Engineer: A tryptophan on a strand, with phenylalanines nearby, marks this site on a DUF3617 family protein from Erythrobacter.

The target is: MKKSIFALCLVALLTTAHGLTPTHAESTAGNLIELKSGTWKADIKLLNLASQTVVQTSEAKLCASDQITSFDQIEKVFLNKYLEAGCSLSDREFNSLNNVTILKAKMTCGALSGPISIASGNNDIKVGVEMSGDPGNGVVVGKDMKTNFDWQHVANEC

The starting 70-residue minibinder is: SEEASLVAAYLPLMIEGASAGSEESDSEDIEYTRNGPLSPEVRRFLESLLAEARRQGDPRLARRIEEALQ

This is the structural model for those sequences.
């Protein structure tokens, strides 16, 4: 009955050592982006994921007045209307695949929330938004819906 | 604000009705154009949101939604 208390400390040390290794693995991978100023255009599709159908289509156009060199700028430019309306992003995770940098995050717009993804290529930006929730009338809106934006750079001037 | 955030979630689908105000031209804005008529599912969502905007007494939001329903 002389050594029992310090056995619990060894378990704590093992968890601490294991925690150091994984925290750096997600790293630090660059968010560096180099996207041209000028005219960008998108095809937009609203998808019903349960029926796997395109429910609505739209188009968009924007003028980027400056070169875009970070994901913070991508968010400000391509999510402009969401951010102006008071939507916010949290839980940002960055991954790289085949020279495409992908941000995944949670977007919250009042009572609506859901996953958002942004994939940045050389001359294209693909945005996916899935928002759902109860706006206060007891009816859940946006269930199984996804909006896809396929942005392309089309001209160096506006 | 909560009402603006609800509209923003589906903003790309509602832009056909948003052209009357000038406040959104104060920044670098995305110009959205809907292809064809609203789907029934989007129309039902906008009608539900319009009813909520009217209950809250938000005539500006209600007008934007009415324009999108055209």
């Amino acid at each position: 009955m002389k050594k029992s208390i310090f056995a619990l400390c060894l378990v704590a040390l093992l968890t601490t050592a294991h925690g150091l290794t994984p925290t750096h693995a997600e790293s630090t991978a660059g968010n560096l982006i180099e996207l041209k100023s000028g005219t960008w255009k998108a095809d937009i599709k609203l998808l019903n994921l349960a029926s796997q159908t395109v429910v609505q289509t739209s188009e968009a156009k924007l003028c980027a007045s400056d070169q875009i060199t970070s994901f913070d700028q991508i968010e400000k430019v391509f999510l402009n209307k969401y951010l102006e309306a008071g939507c916010s992003l949290s839980d940002r995770e960055f991954n790289s695949l085949n020279n495409v940098t992908i941000l995944k995050a949670k977007m919250t717009c009042g009572a609506l929330s859901g996953p958002i993804s942004i994939a940045s290529g050389n001359n294209d930006i693909k945005v996916g938004v899935e928002m759902s929730g109860d706006p206060g009338n007891g009816v859940v809106v946006g269930k199984d819906m996804k909006t896809n934006f396929d942005w392309q750079h089309v001209a160096n001037e506006c | 604000s909560e009402e603006a955030s609800l509209v923003a979630a589906y903003l790309p689908l509602m832009i056909e009705g948003a052209s009357a105000g000038s406040e959104e031209s104060d920044s670098e804005d995305i110009e959205y154009t809907r292809n064809g008529p609203l789907s029934p599912e989007v129309r039902r969502f906008l009608e539900s949101l319009l009813a909520e905007a009217r209950r809250q007494g938000d005539p500006r939001l209600a007008r934007r939604i009415e324009e999108a329903l055209q």

How do they meet?

Analyst: The binder's first helix lies against target Ala85, Cys109 and Met131. Its strand pairs with the target's from Thr57 to Lys61, placing binder Ile30 against target Trp151. All structures and outcomes here are computational predictions, with no experiment to confirm them.

Engineer: What happens with P12M, E16R, A18P and F45L?

Analyst: Predicted binding is much stronger, and this mutant becomes the current lead. The binder shifts. Its Pro12 met target Ser58 and Phe149, whereas Met12 rests against target Met131 and hydrogen-bonds through its backbone to Thr147. Binder position 45 trades target Val141 for Met145, while 16 and 18 make no lasting contact. Flexible, nonpolar side chains plausibly suit these methionines, though no replacement is isolated.

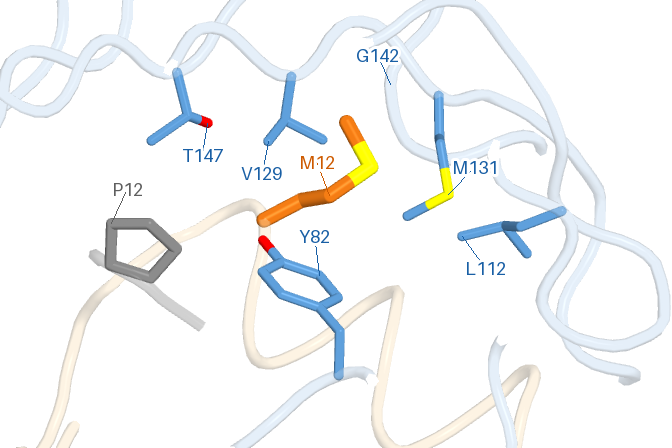
P12M near target Tyr82, Met131 and Thr147, with the old side chain gray, the new one orange and target residues blue. Each close-up shows one of several predicted models, with close polar atoms joined by dashes; the text counts only contacts that most of the models share.

Engineer: And A8S with E31Q?

Analyst: By the score, that mutant is far inferior to the current lead. Binder Ala8 touched target Cys109; the more polar serine does not, and the pose moves, pulling binder Ala4 off Cys109 too. Binder Gln31 keeps its backbone bond to target Lys61 but lacks the charge that could attract the lysine.

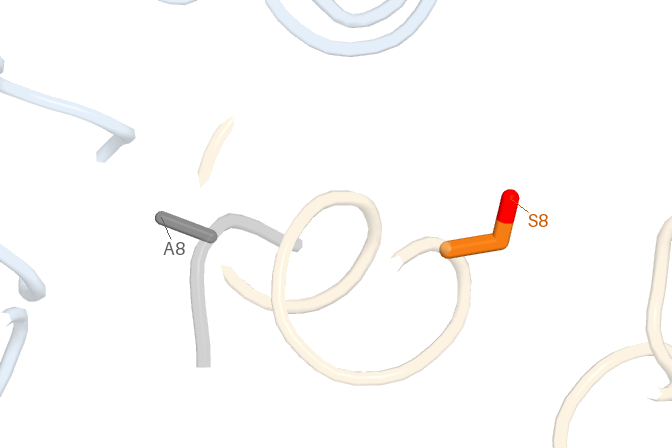
A8S, with the old binder overlaid on the new pose and no target residue close enough to draw.

Engineer: What about S5M, N35Q, L49T and E52N?

Analyst: They leave predicted binding much weaker. Binder Met5 lacks the hydroxyl that could bond to the backbone of target Cys109 and Ala111, and those bonds vanish as the pose shifts. Binder Thr49 loses target Pro135, and Asn52 only grazes target Asn137. Binder Gln35 adds hydrogen bonds to target Thr57 and Glu59, apparently without compensating.

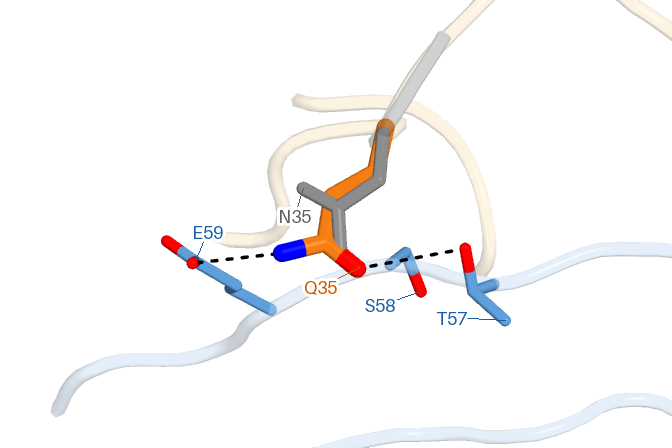
N35Q beside target Thr57, Ser58 and Glu59.

Engineer: How do I30W, N35T and E52Q fare?

Analyst: This mutant is inferior by the score. Binder Trp30 keeps the isoleucine's partners, target Leu62 and Trp151, and adds Phe78, Lys81 and Phe149. Binder Thr35 adds hydrogen bonds to target Thr57, while Gln52 loses target Gly136. Elsewhere, contacts with target Cys109 and Pro135 are lost, which may offset the extra aromatic packing.

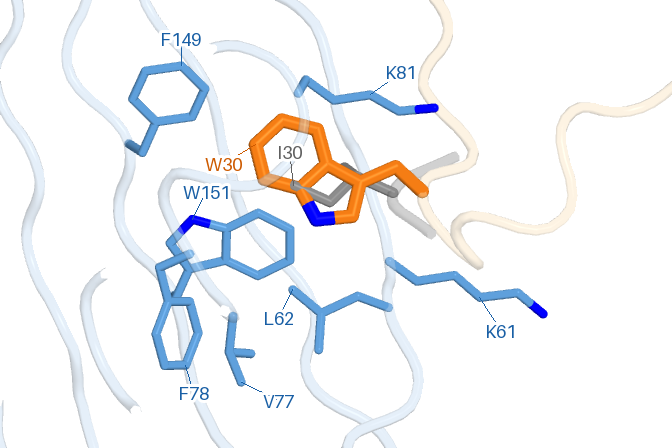
I30W among target Leu62, Phe78, Lys81, Phe149 and Trp151.

Engineer: What do V7E and I15G do?

Analyst: Predicted binding is stronger, so both pass into the current lead. Binder position 7 touches target Ala85 either way. Binder Ile15 leaned on target Gln56, whereas Gly15 brushes Ile44, Thr147 and Phe149. Binder Ser5 now pairs backbone to backbone with target Cys109. Glycine's flexibility may let the loop and neighboring helix settle better.

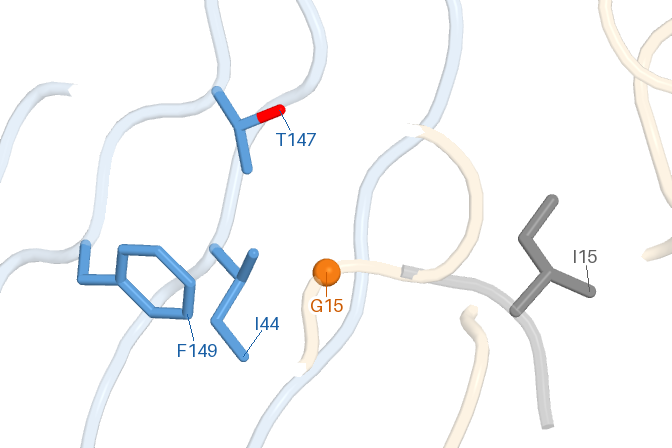
I15G near target Ile44, Thr147 and Phe149, with the old binder overlaid on the new pose.

Engineer: Suppose it is S5A, R16L, G17A and Y32F?

Analyst: Then predicted binding is weaker. Binder Ala5 retains the backbone bond but loses target Gly110 and Ala111. Binder Gly17 paired with the backbone of target Asn80 and Lys81; alanine does not, perhaps because that geometry favors glycine. Binder Leu16 gains packing against target Ile44, Lys81 and Phe149, while Phe32 swaps target Ala60 for Ser58.

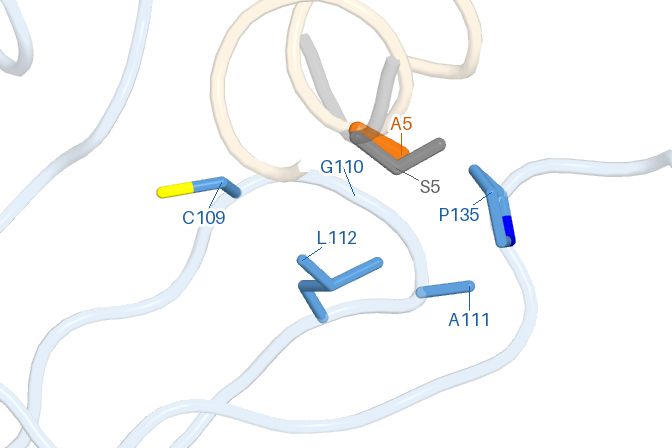
S5A beside target Cys109, Gly110, Ala111 and Pro135.

Engineer: And E23Q with R34F?

Analyst: Predicted binding is essentially unchanged, and the current lead stays. Binder position 23 loses only a glancing contact with target Glu84. Binder Phe34 keeps the arginine's contact with target Gln56 and adds Ser58, polar residues that probably offer a ring little reward.

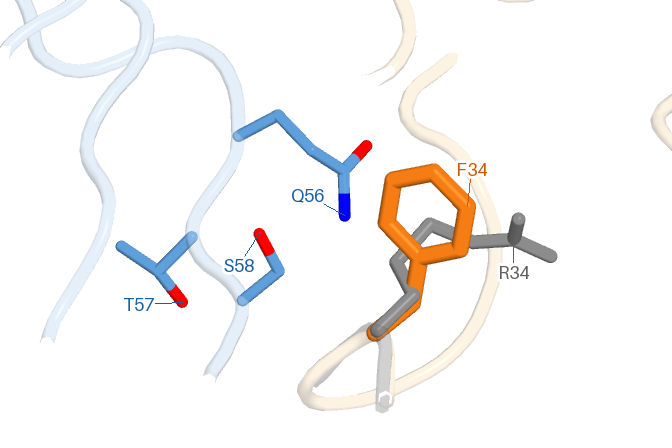
R34F beside target Gln56, Thr57 and Ser58.

Engineer: What comes of L6M, E23Y, E31K and V42A?

Analyst: The score ranks this mutant far inferior. Binder Met6 still meets target Pro135, Tyr23 finds no partner, and position 42 remains marginal. Binder Lys31 preserves the backbone bond but puts a positive charge beside target Lys61, so repulsion is a possible cause. Binder Met12 also loses its backbone bond to target Tyr82.

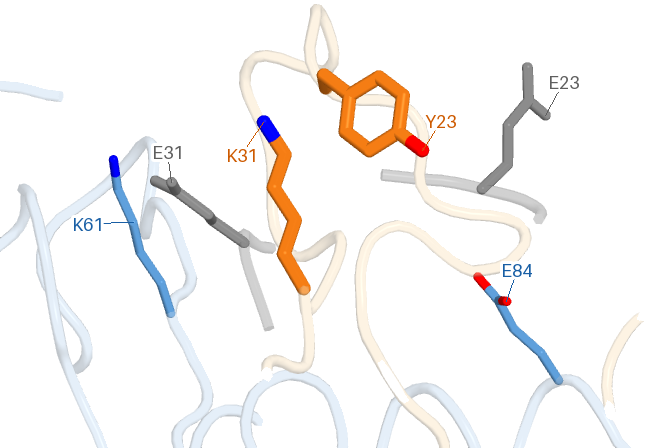
E31K and E23Y with target Lys61 and Glu84.

Engineer: How about E24F, E31R, N35S and E41P?

Analyst: Predicted binding comes out much weaker. Binder Arg31 again brings like charge to target Lys61. Binder Ser35 loses the asparagine's backbone and side-chain bonds to target Thr57, and Pro41 gives up target Asn48 and Val55. Binder Phe24 merely grazes target Cys158. The damage could have several sources along this strand edge.

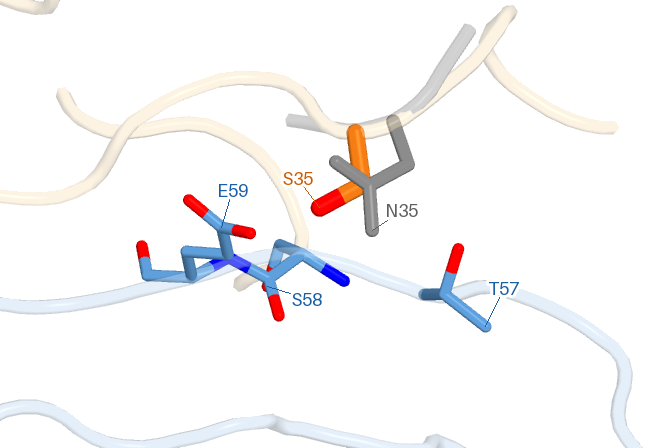
N35S beside target Thr57, Ser58 and Glu59.

Engineer: What of P18A, G21A and D58R?

Analyst: That mutant is superior by the score and becomes the current lead. Binder Ala18, the starting residue restored, holds target Phe78 and Trp151 but drops the proline's contact with Phe149. Binder positions 21 and 58 stay clear of the target, and Ser48 gains a backbone bond to target Asn137. These modest differences do not clearly explain the gain.

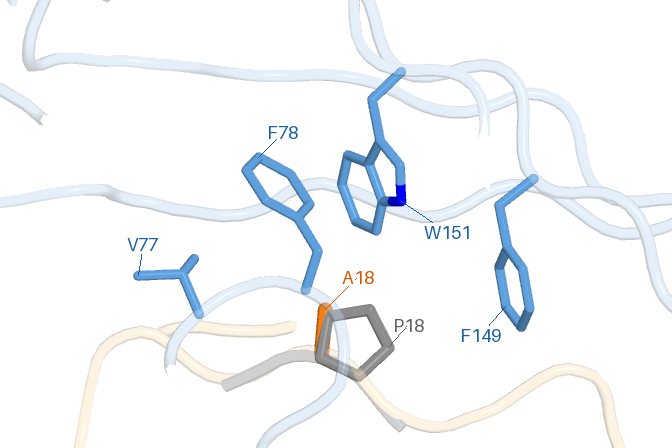
P18A near target Val77, Phe78, Phe149 and Trp151.

Engineer: Where do A8R, E31A and L49V land?

Analyst: Their predicted binding is much weaker. Binder Arg8 bonds to the backbone of target Ala85 but loses Tyr82, and binder Ala4 and Ser5 lose contacts with target Cys109, suggesting that bulk unseats the helix. Binder Ala31 keeps its backbone bond to target Lys61 without the glutamate's packing. Binder position 49 is peripheral either way.

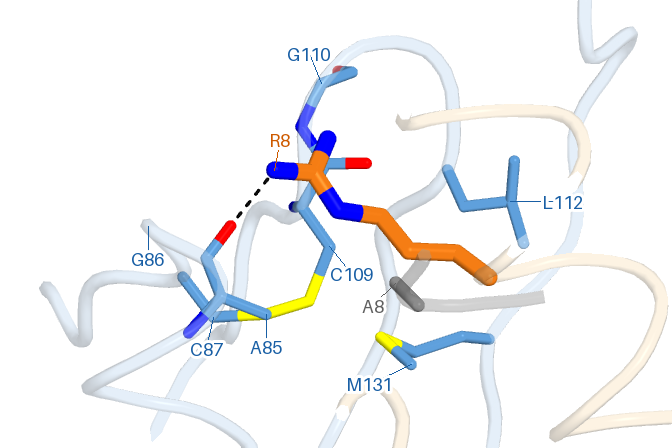
A8R near target Ala85, Gly86 and Cys109.

Engineer: And M12E, D29E, R34F and S48E?

Analyst: The mutant is far inferior by the score, and its placement is too uncertain to describe new contacts. Binder Met12 sat among target Tyr82, Val129 and Met131, where burying a charge would probably be costly. Binder Ser48 bonded to target Asn137, while Asp29 and Arg34 made only light contact. Glu12 is a plausible cause, but unproven.

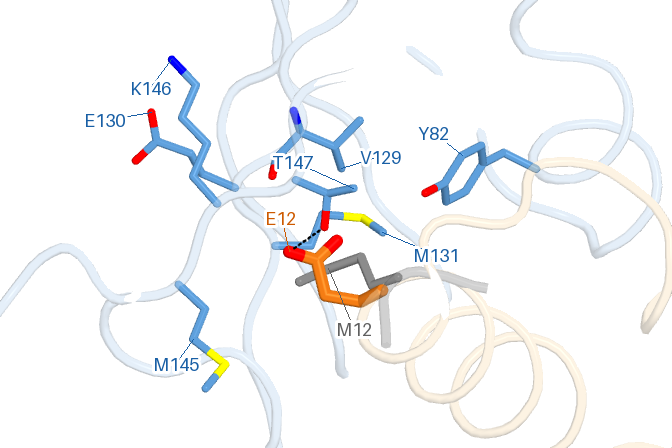
M12E near target Tyr82, Val129, Met131 and Thr147.

Engineer: What if R34F comes with S48A and L49I?

Analyst: The score is about level, so the current lead remains. Binder Phe34 again lies against target Gln56 and Ser58. Binder Ala48 exchanges hydrogen bonds to target Asn137 for contact with Val139, which binder Ile49 also brushes. Those bonds seem replaceable by modest nonpolar packing.

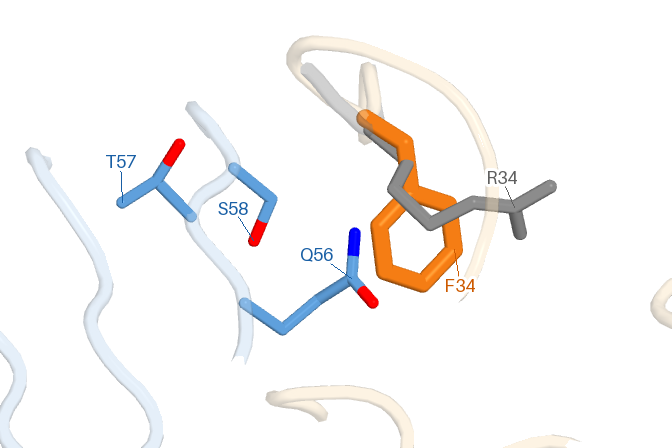
R34F alongside target Gln56, Thr57 and Ser58.

Engineer: How do L13Y, M14F, D26N and I30Q compare?

Analyst: Predicted binding is far weaker. Binder Tyr13 extends beyond the leucine's partner, target Val141, to Leu46 and Met145, and bonds to the Gly142 backbone. Binder Phe14 makes only light contact, and Asn26 none. Binder Gln30 leaves target Leu62 for Trp151, putting a polar amide in nonpolar surroundings. That mismatch or crowding by the new rings may contribute.

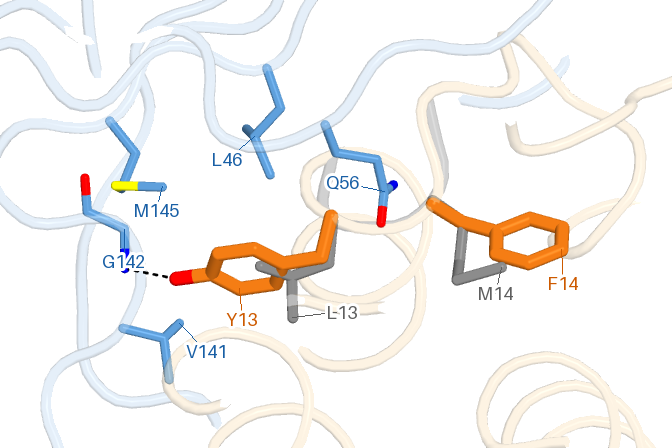
L13Y and M14F near target Leu46, Gln56, Val141 and Met145.

Engineer: What about R16G, G17A, A18K and Y32F?

Analyst: By the score, they are inferior. The binder loop lets go: Gly16 loses faint contacts, Ala17 again forfeits the bonds to target Asn80 and Lys81, and Lys18 leaves target Phe78 and Trp151. Binder Phe32 keeps target Ile44 and Ala60, so the loop looks the likelier cause.

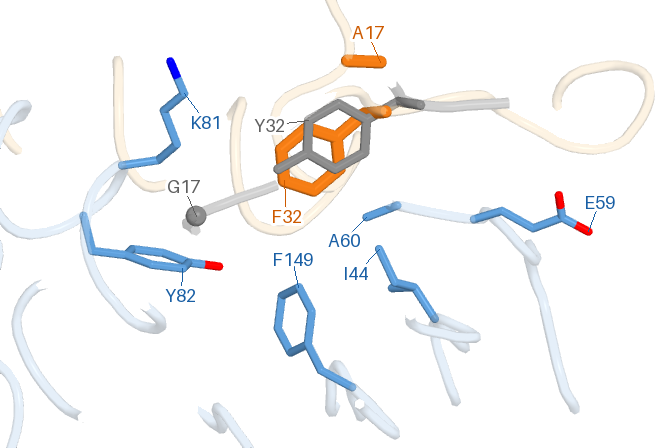
Y32F and G17A with target Ile44, Ala60, Lys81 and Tyr82.

Engineer: And E31Q, L49R and E52A?

Analyst: Much weaker binding is predicted. Binder Gln31 keeps the backbone bond to target Lys61 but loses the packing. Binder Arg49 reaches target Pro135, Ala52 loses target Gly136, and the pose shifts, loosening the first helix from target Cys109. Every mutant replacing binder Glu31 fares badly, suggesting its charge matters, although it never changes alone.

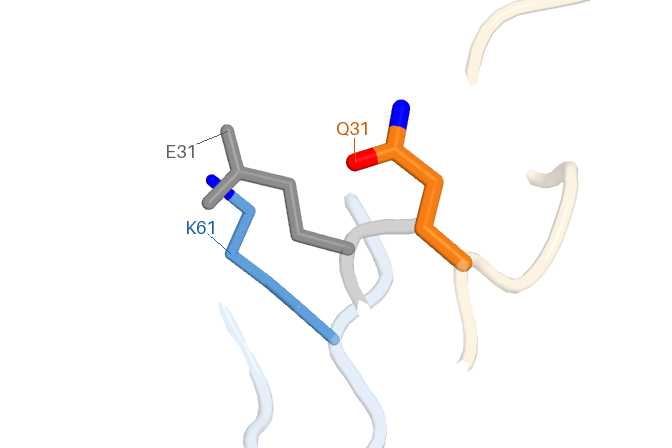
E31Q beside target Lys61.

Engineer: What follows from A4V, M12A, S48V and E52K?

Analyst: Predicted binding weakens. Binder Ala12 keeps its backbone bonds but no longer fills the space among target Tyr82, Val129 and Met131, a likely cost. Binder Val48 loses the bonds to target Asn137. In return, binder Val4 adds target Ala85 and Lys52 bonds to the backbone of target Gly136, seemingly too little.

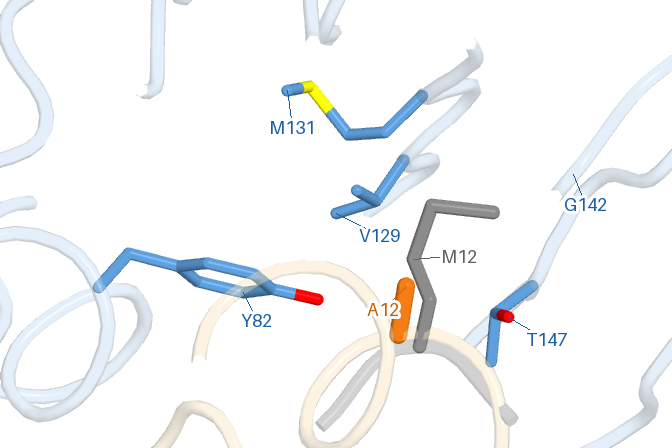
M12A near target Tyr82, Val129, Met131 and Thr147.

Engineer: And E52D with R55E?

Analyst: The score hardly moves, and the current lead stands. Binder Glu52 lay against target Gly136 and Asn137, which binder Arg55 skimmed. Neither replacement keeps those contacts, so this rim probably contributes little.

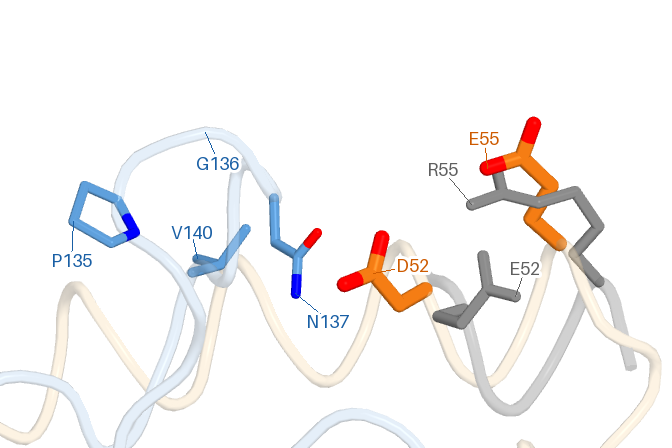
E52D and R55E near target Pro135, Gly136 and Asn137.

Engineer: Which design is best overall?

Analyst: The mutant that introduces P18A, G21A and D58R, which also carries V7E, P12M, I15G, E16R and F45L. Its modelled interface is confident, and its predicted binding is much stronger than the start's.

Its sequence is: SEEASLEAAYLMLMGRGASAASEESDSEDIEYTRNGPLSPEVRRLLESLLAEARRQGRPRLARRIEEALQ

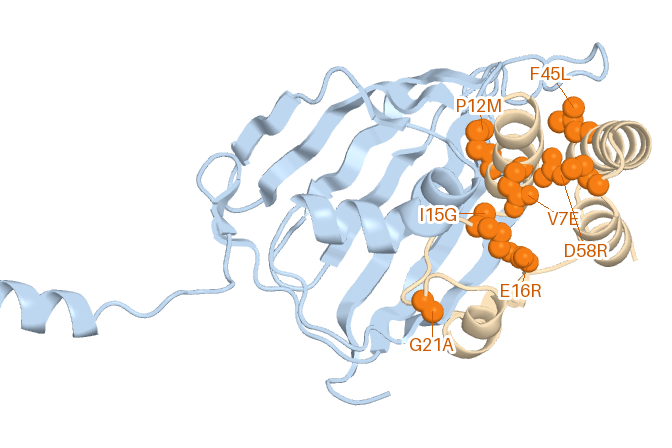
The final complex, with the target pale blue, the binder pale orange and side chains that differ from the start as orange spheres.

Engineer: What does this target want from a binder?

Analyst: The predictions favor a closely seated helix, a flexible loop and a paired strand, though grouped replacements make each preference an inference. In the helix, they favor small binder residues, Ser5 and Ala8, by target Cys109, and nonpolar Met12 among target Tyr82, Val129 and Met131. Binder Leu13 and Leu45 cover target Val141 and Met145, respectively.

In the loop, they favor binder Gly15 for flexibility, Gly17 for backbone bonds to target Asn80 and Lys81, and Ala18 against target Phe78 and Trp151. Along the strand, they favor binder Ile30 against target Leu62, acidic Glu31 beside target Lys61, and Asn35 bonding to target Thr57. Binder positions 34, 48 and 52 appear more tolerant.

They disfavor charge or a very short side chain at binder position 12, polar or bulky residues at 8, and losing the glycine at 17 or the acid at 31. Extra contacts seem to help little when they come at the expense of these anchors.